Engineer: The target is a bacterial DUF222 domain-containing protein: MVEYLIDRRGGFTGLPASGTCTDQSLDPEARRALDGLLDSPGSLPDDPGADRFTYTVTRVSGSARTTRAIPESLLPDAVRQVVKEQI

The starting antibody Fv, numbered sequentially along heavy (H:) and light (L:) chains, is: VH: QVQLKQSDAELVKPGASVKISCKASGYTFTESNMHWVKQKPEQGLDWIGYINPDTGKAKYNEKFKDKVTLTADKSSSTASMHLNSLTSEDSAVYFCKRISSLDEYWGQGTTLTVSS VL: DILMTQSHKFMSTSVGDRVSITCKASQDIHMVLAWYQQKPGRSPKVLIYSASKRFTGVPDRFTGSGSGTDFTLTISNVQSEDLTDYFCQQELYYPFTFGVGTKLELK

Predicted starting complex, target first:
Amino acid sequence: MVEYLIDRRGGFTGLPASGTCTDQSLDPEARRALDGLLDSPGSLPDDPGADRFTYTVTRVSGSARTTRAIPESLLPDAVRQVVKEQI
Amino acid sequence: QVQLKQSDAELVKPGASVKISCKASGYTFTESNMHWVKQKPEQGLDWIGYINPDTGKAKYNEKFKDKVTLTADKSSSTASMHLNSLTSEDSAVYFCKRISSLDEYWGQGTTLTVSS
Amino acid sequence: DILMTQSHKFMSTSVGDRVSITCKASQDIHMVLAWYQQKPGRSPKVLIYSASKRFTGVPDRFTGSGSGTDFTLTISNVQSEDLTDYFCQQELYYPFTFGVGTKLELK
């Protein structure tokens, strides 16, 4: 089983948010996109603007971990939807 | 053994409407989105959209939003594509497909011929 | 919409050869690309997802590579059953668009 840990930062209010999903709970379309973003060489470009959200996604497969900052504009909608604000 | 069985070939007249169905078996119908793809000879493949069979919500390629309506019937495990105001440009083979975490399955295709 | 360009509609090869089919995206799609095989009269079959990951049951002679805008499907040791059509598809931005295909033929 592969797990994805999502942490959101930034935005106008600065409220942190987080969520989790798995390769079994995530829409396969979103998983394919997310894996392609996580495996891509080099950094992903930032979104323009100071008040955009930034997501840190960690993929966990056994002992292997891959962590990447993914701009909101590239994050699949199904992944974004698992994120809940923490109070 | 996941299976997607599509309805039989259709021969229809311009201006008519048609419904192409895709009956799912071998998995829980509501757990995966159902995608639809159009294939014209010599012109390749066009992604039409998908439907979430649990919620009934669909996402469409803007190119098809006025042509196509996607529906899903949980009780019969059947996704359907409705095409309206048919023209010769709608003549194609139409596929349903299901993507899961480890697999991708396609229906056998339904040939639509729009001819006067 | 993202245009997916397969510059060669037809490619000739011989059994046992190595052939590379190319696909170019009109903008950066990172590694969010799939490759499909389609035999005449049949539905497409996915070979590769996320640019380089083979689906279970796909022979290891099929290799996907590339990122960004330029992608390649390489078939080593071409078999007679490989002489058919191949399509790329980007899966990052809606609508998910396909290349027009490359037909692999016997030389």
């Amino acid at each position: 089983m592969v797990e994805y840990l999502i942490d959101r930062r930034g935005g106008f209010t600065g409220l942190p948010a987080s969520g989790t999903c798995t390769d079994q709970s995530l829409d396969p379309e979103a998983r394919r996109a997310l894996d392609g973003l996580l495996d891509s060489p080099g950094s992903l470009p930032d979104d323009p603007g100071a008040d955009r959200f930034t997501y840190t996604v960690t993929r966990v497969s056994g002992s292997a971990r891959t962590t990447r900052a993914i701009p909101e504009s590239l994050l699949p909608d199904a992944v974004r939807q698992v994120v809940k604000e923490q109070i | 053994q996941v299976q997607l069985k599509q309805s039989d070939a259709e021969l229809v007249k311009p201006g008519a409407s048609v419904k192409i169905s895709c009956k799912a078996s071998g998995y829980t119908f509501t757990e995966s989105n159902m995608h639809w793809v159009k294939q014209k000879p010599e012109q390749g493949l066009d992604w039409i959209g998908y439907i979430n069979p649990d919620t009934g919500k669909a996402k469409y390629n803007e190119k098809f939003k006025d042509k196509v309506t996607l529906t899903a019937d949980k009780s019969s495990s059947t996704a359907s594509m409705h095409l309206n105001s048919l023209t010769s440009e709608d003549s194609a083979v139409y596929f349903c497909k299901r993507i899961s975490s480890l697999d991708e399955y396609w229906g056998q295709g339904t040939t639509l011929t729009v001819s006067s | 919409d993202i245009l997916m360009t397969q510059s060669h509609k037809f490619m000739s090869t011989s059994v046992g050869d190595r052939v590379s089919i190319t696909c170019k995206a009109s903008q950066d799609i990172h590694m969010v690309l799939a490759w499909y095989q389609q035999k005449p009269g049949r539905s497409p079959k996915v070979l590769i997802y996320s640019a380089s990951k083979r689906f279970t049951g796909v022979p290891d002679r099929f290799t996907g590579s590339g990122s960004g805008t330029d992608f390649t499907l390489t078939i080593s040791n071409v078999q007679s059953e490989d002489l058919t059509d191949y399509f790329c598809q980007q899966e990052l931005y809606y609508p998910f668009t396909f290349g027009v295909g490359t037909k692999l033929e016997l030389k």

Analyst: All structures and binding outcomes here are computed, not measured.

Engineer: Does H:H35K/L:S50W make the association with the target less stable?

Analyst: Yes, predicted stability falls sharply. In the starting design, H:H35 hydrogen-bonds to target E29, and L:S50 to the backbone of target R32. The variant has no reliable pose. Lysine may miss the histidine's geometry, or tryptophan may crowd the target helix, but their effects can't be separated.

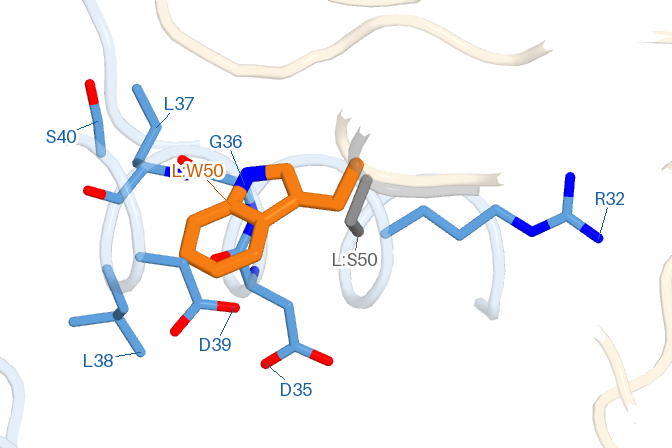
L:S50W laid onto the earlier pose near target R32, D35 and G36, with the old side chain gray, the new orange and the target blue. These views use one predicted model apiece and draw its polar contacts as dashes; the text counts only contacts that most of the models share.

Engineer: Claim: L:H30I is a better binder than the incumbent. Agree or disagree?

Analyst: Disagree; it is predicted to bind worse. In CDR-L1, histidine lies against target L37, L44 and L74. Isoleucine picks up P45 but loses L74, and L:L92 comes off L37. A flat ring may span this hydrophobic patch better than a branched chain.

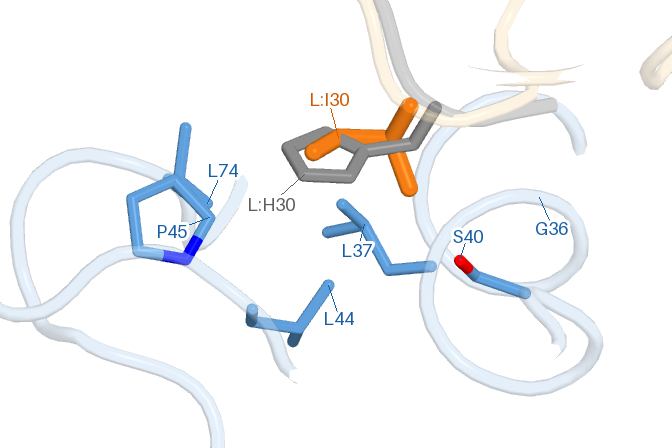
L:H30I beside target L37, L44, P45 and L74.

Engineer: Does H:S101F/L:F96W hold on to the target more tightly?

Analyst: Seemingly yes, in the model, and it becomes the incumbent. In CDR-H3, H:F101 trades serine's backbone hydrogen bond with target R31 for packing against it. In CDR-L3, L:W96 reaches target E29, where phenylalanine had no steady contact. L:M31 also gains a backbone hydrogen bond to target S40. Either larger side chain could be responsible.

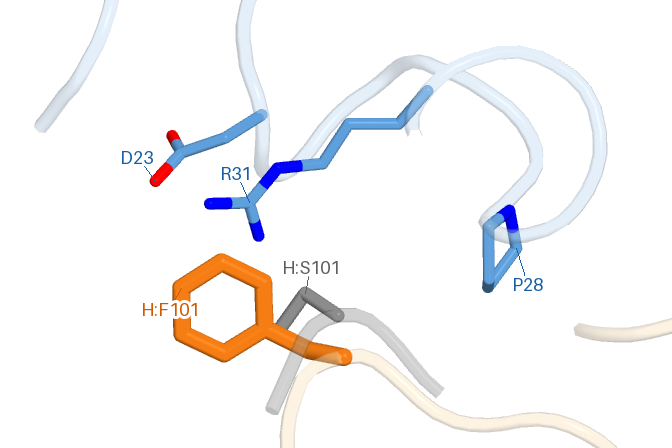
H:S101F beside target D23, P28 and R31.

Engineer: Does L:F55Y destabilize the complex?

Analyst: Yes, the modelled association is less stable. This CDR-L2 ring goes from packing against target R32 to hydrogen-bonding with it. Packing appears elsewhere, at target L37 and D35, but the L:M31 bond to S40 goes. The hydroxyl's bond perhaps doesn't repay the lost ring contact.

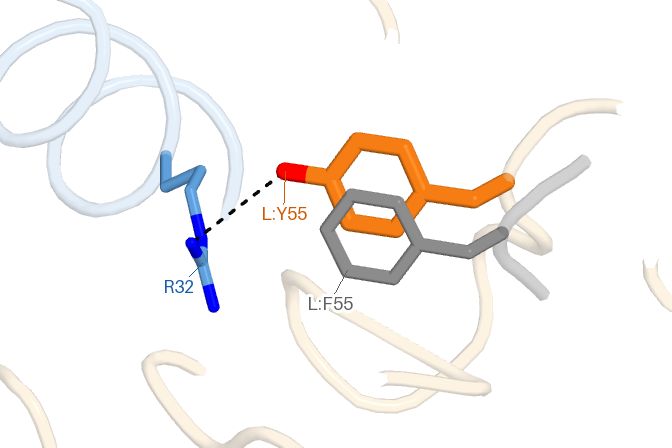
L:F55Y beside target R32.

Engineer: Claim: H:E104K/L:Y49W binds better than the incumbent. Do you agree?

Analyst: No, it is expected to bind far worse. H:E104 in CDR-H3 forms a salt bridge with target R32, and framework residue L:Y49 rests against that same arginine. With the charge reversed and the ring enlarged, no dependable pose emerges. Repulsion is a plausible cause, though this pair doesn't isolate it.

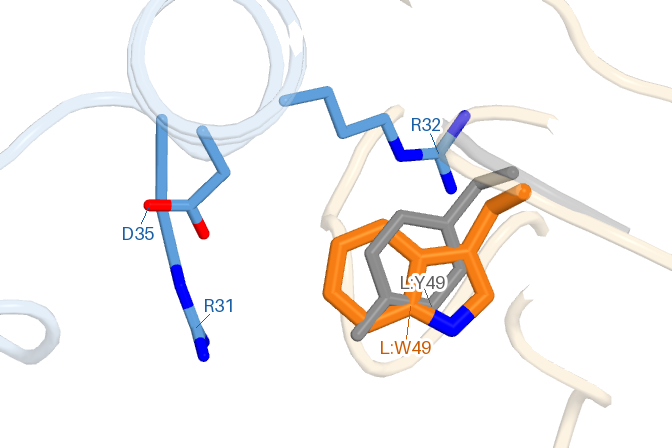
L:Y49W laid onto the earlier pose near target R31, R32 and D35.

Engineer: Does H:E104K alone grip the target more tightly?

Analyst: Seemingly not; the predicted grip loosens greatly, again without a trustworthy pose. This mutation is therefore enough by itself, probably because a positive charge replaces one of target R32's acidic partners.

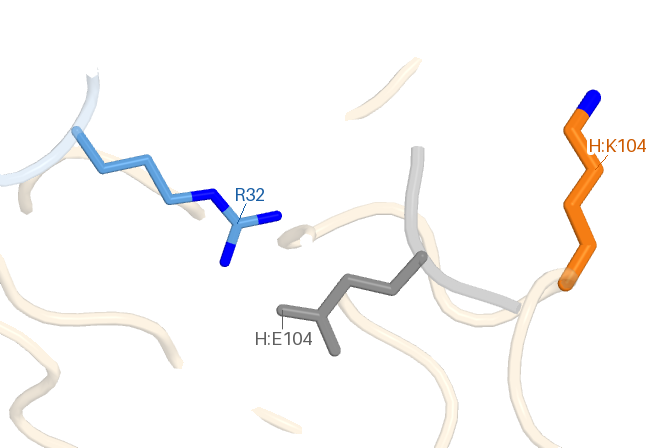
H:E104K laid onto the earlier pose beside target R32.

Engineer: Does L:V32D/L:E91F make the association less stable?

Analyst: Yes, far less stable by prediction, with no settled pose. L:V32 sits against target A33 and G36, where aspartate would probably be buried without a partner. L:E91 in CDR-L3 supplies the other salt bridge to target R32, which phenylalanine cannot make. Either change could account for it.

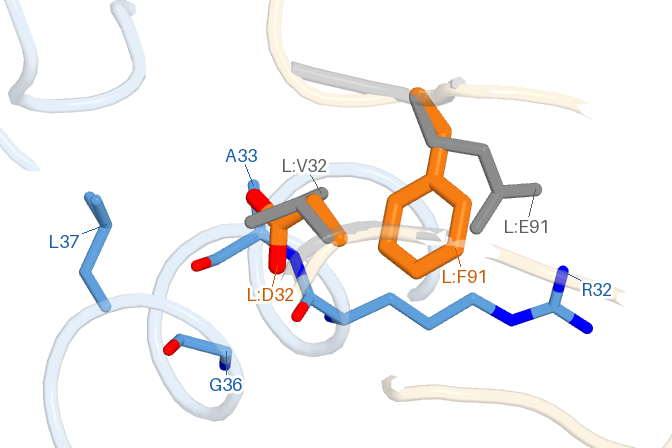
L:V32D/L:E91F laid onto the earlier pose near target R32, A33, G36 and L37.

Engineer: Claim: H:N33I/L:S50R/L:F55Y is the better binder. Agree or disagree?

Analyst: Disagree; computed binding is far worse, and the pose is uncertain. Isoleucine cannot keep the hydrogen bond from H:N33 in CDR-H1 to target E29. L:R50 would put a long, positive side chain where serine bonded to target R32's backbone. L:F55Y was already unfavorable alone, so all three are suspects.

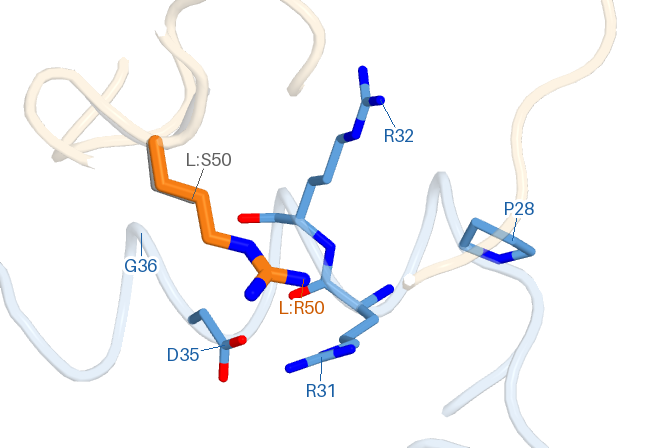
L:S50R laid onto the earlier pose near target R31, R32 and D35.

Engineer: Does L:H30Y hold the target more tightly?

Analyst: Seemingly yes; the predicted hold improves, making it the incumbent. Tyrosine keeps histidine's contacts with target L37, L44 and L74 and adds S40 and P45. The longer ring system appears to cover the patch more fully, outweighing the loss of L:M31's backbone bond to S40.

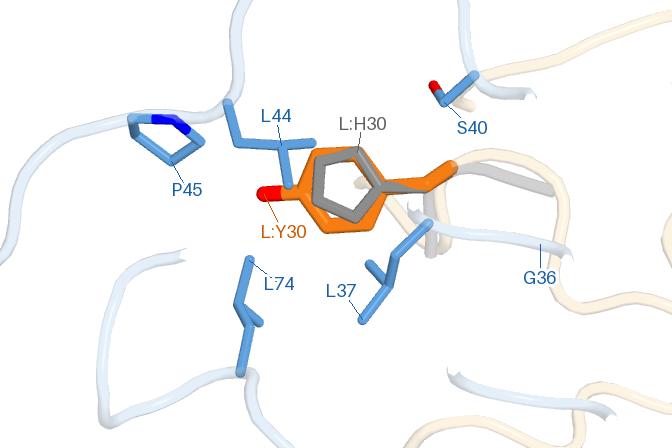
L:H30Y beside target L37, S40, L44, P45 and L74.

Engineer: Is the complex less stable with L:L92V?

Analyst: Yes, modelled stability drops. The CDR-L3 leucine packs against target L37, whereas valine only grazes L74. L:V32 picks up contact with L37, but that apparently doesn't make up for the shorter reach.

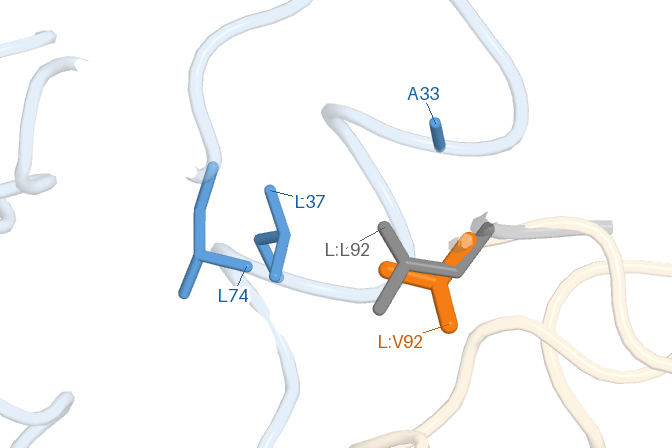
L:L92V near target A33, L37 and L74.

Engineer: Claim: L:V32Y outbinds the incumbent. Agree or disagree?

Analyst: Disagree; it is predicted to bind far worse and finds no reliable pose. Valine fits against target A33 and G36, whose small size lets the helix come close. There is probably no room for tyrosine.

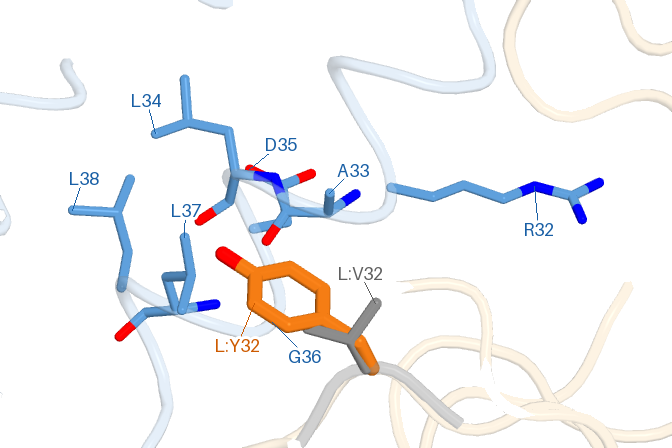
L:V32Y laid onto the earlier pose near target A33, G36 and L37.

Engineer: Does H:F101S/H:D103A/L:S50T tighten the hold?

Analyst: Seemingly yes, by prediction, and all three carry forward. Restoring H:S101 exchanges packing on target D23, Q24 and R31 for glancing contacts, so phenylalanine seems dispensable there. H:A103 only brushes target R32, as aspartate did. L:T50 swaps the hydrogen bond to R32's backbone for packing on target D35. Its extra methyl may help, but no single mutation can take the credit.

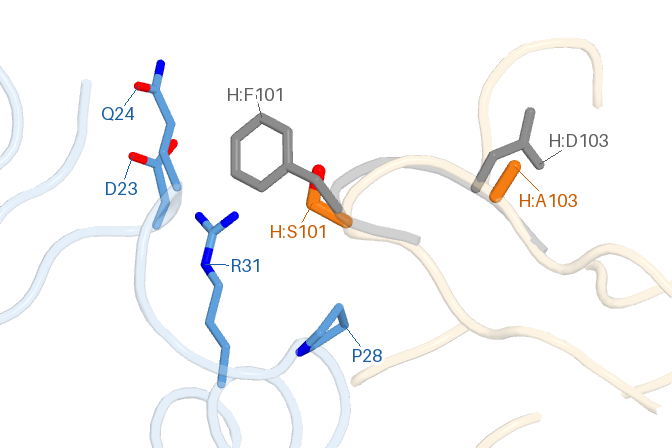
H:F101S/H:D103A with target D23, Q24, P28 and R31.

Engineer: Does H:S100P/L:Y30W/L:Y49W make the association less stable?

Analyst: Yes, it is computed to be much less stable. Both tryptophans keep the tyrosines' contacts, L:W30 on the leucine-rich patch and L:W49 on target R32. H:P100 loses serine's faint touch on R32 and H:E104 stops packing against it, although H:I99, H:S101 and L:M31 gain contacts. These shifts don't explain so large a drop; proline might strain CDR-H3.

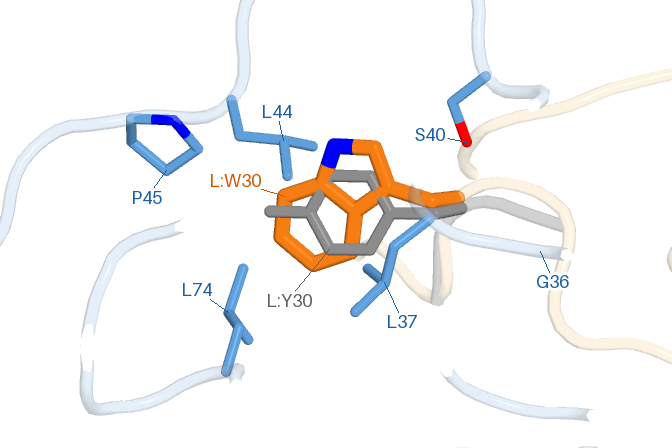
L:Y30W beside target L37, S40, L44, P45 and L74.

Engineer: Claim: L:Y30I/L:T50S/L:E91Q binds better than the incumbent. Your view?

Analyst: I disagree; expected binding is far worse. L:I30 keeps only target L37 and L44, L:S50 gives up the packing on D35, and neutral L:Q91 loses the salt bridge to R32. Each loss could contribute, and isoleucine again fails to reach L74.

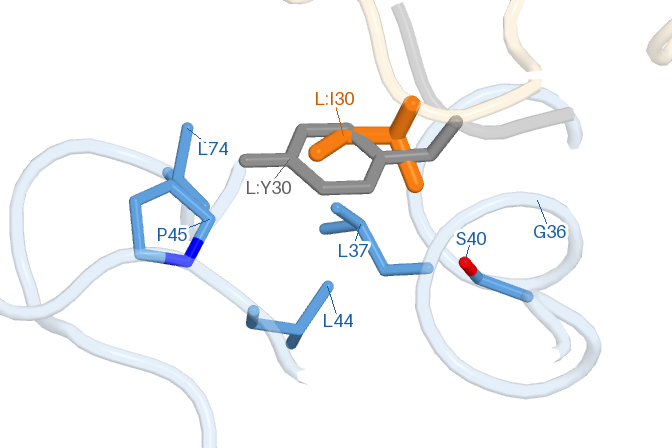
L:Y30I near target L37, L44, P45 and L74.

Engineer: Does H:S101T/L:V32I/L:F55I hold on more tightly?

Analyst: Seemingly not; the modelled grip is much looser. H:T101 remains peripheral, like serine. L:I32 adds target L37 to its A33 and G36 contacts, but neighboring L:M31 comes off G36 and D39. L:I55 scarcely reaches target R32, and H:E104 loses its packing there. Crowding at the helix and loss of the ring are both plausible causes.

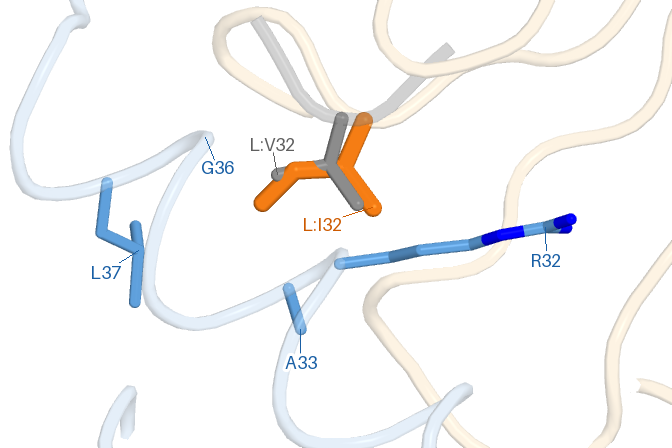
L:V32I beside target A33, G36 and L37.

Engineer: Which design is best overall?

Analyst: The one carrying H:D103A/L:H30Y/L:S50T/L:F96W. It has a confidently modelled interface and is predicted to bind far better than the start: VH: QVQLKQSDAELVKPGASVKISCKASGYTFTESNMHWVKQKPEQGLDWIGYINPDTGKAKYNEKFKDKVTLTADKSSSTASMHLNSLTSEDSAVYFCKRISSLAEYWGQGTTLTVSS VL: DILMTQSHKFMSTSVGDRVSITCKASQDIYMVLAWYQQKPGRSPKVLIYTASKRFTGVPDRFTGSGSGTDFTLTISNVQSEDLTDYFCQQELYYPWTFGVGTKLELK

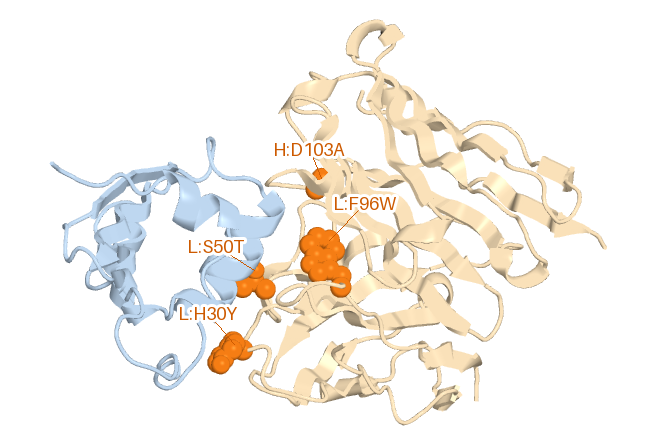
The final complex, with the target pale blue, the binder pale orange and side chains that differ from the start as orange spheres.

Engineer: What does this target want from a binder?

Analyst: The predictions favor surrounding target R32 with acids at H:104 and L:91 and rings at L:49 and L:55, the latter best as phenylalanine. Target E29 takes hydrogen bonds from H:N33 and H:H35, with L:W96 alongside. The patch around target L37, L44 and L74 favors tyrosine at L:30 and leucine over valine at L:92. Along the helix, compact L:V32 and L:T50 fit, L:M31 covers target G36 and D39 through P41, and L:K53 pairs with D39.

The predictions argue against a positive charge at H:104, bulk at L:32 and isoleucine at L:30. Losing the acid at L:91, adding charge at L:32 and putting large residues at L:50 also look risky, though those appear only in combinations.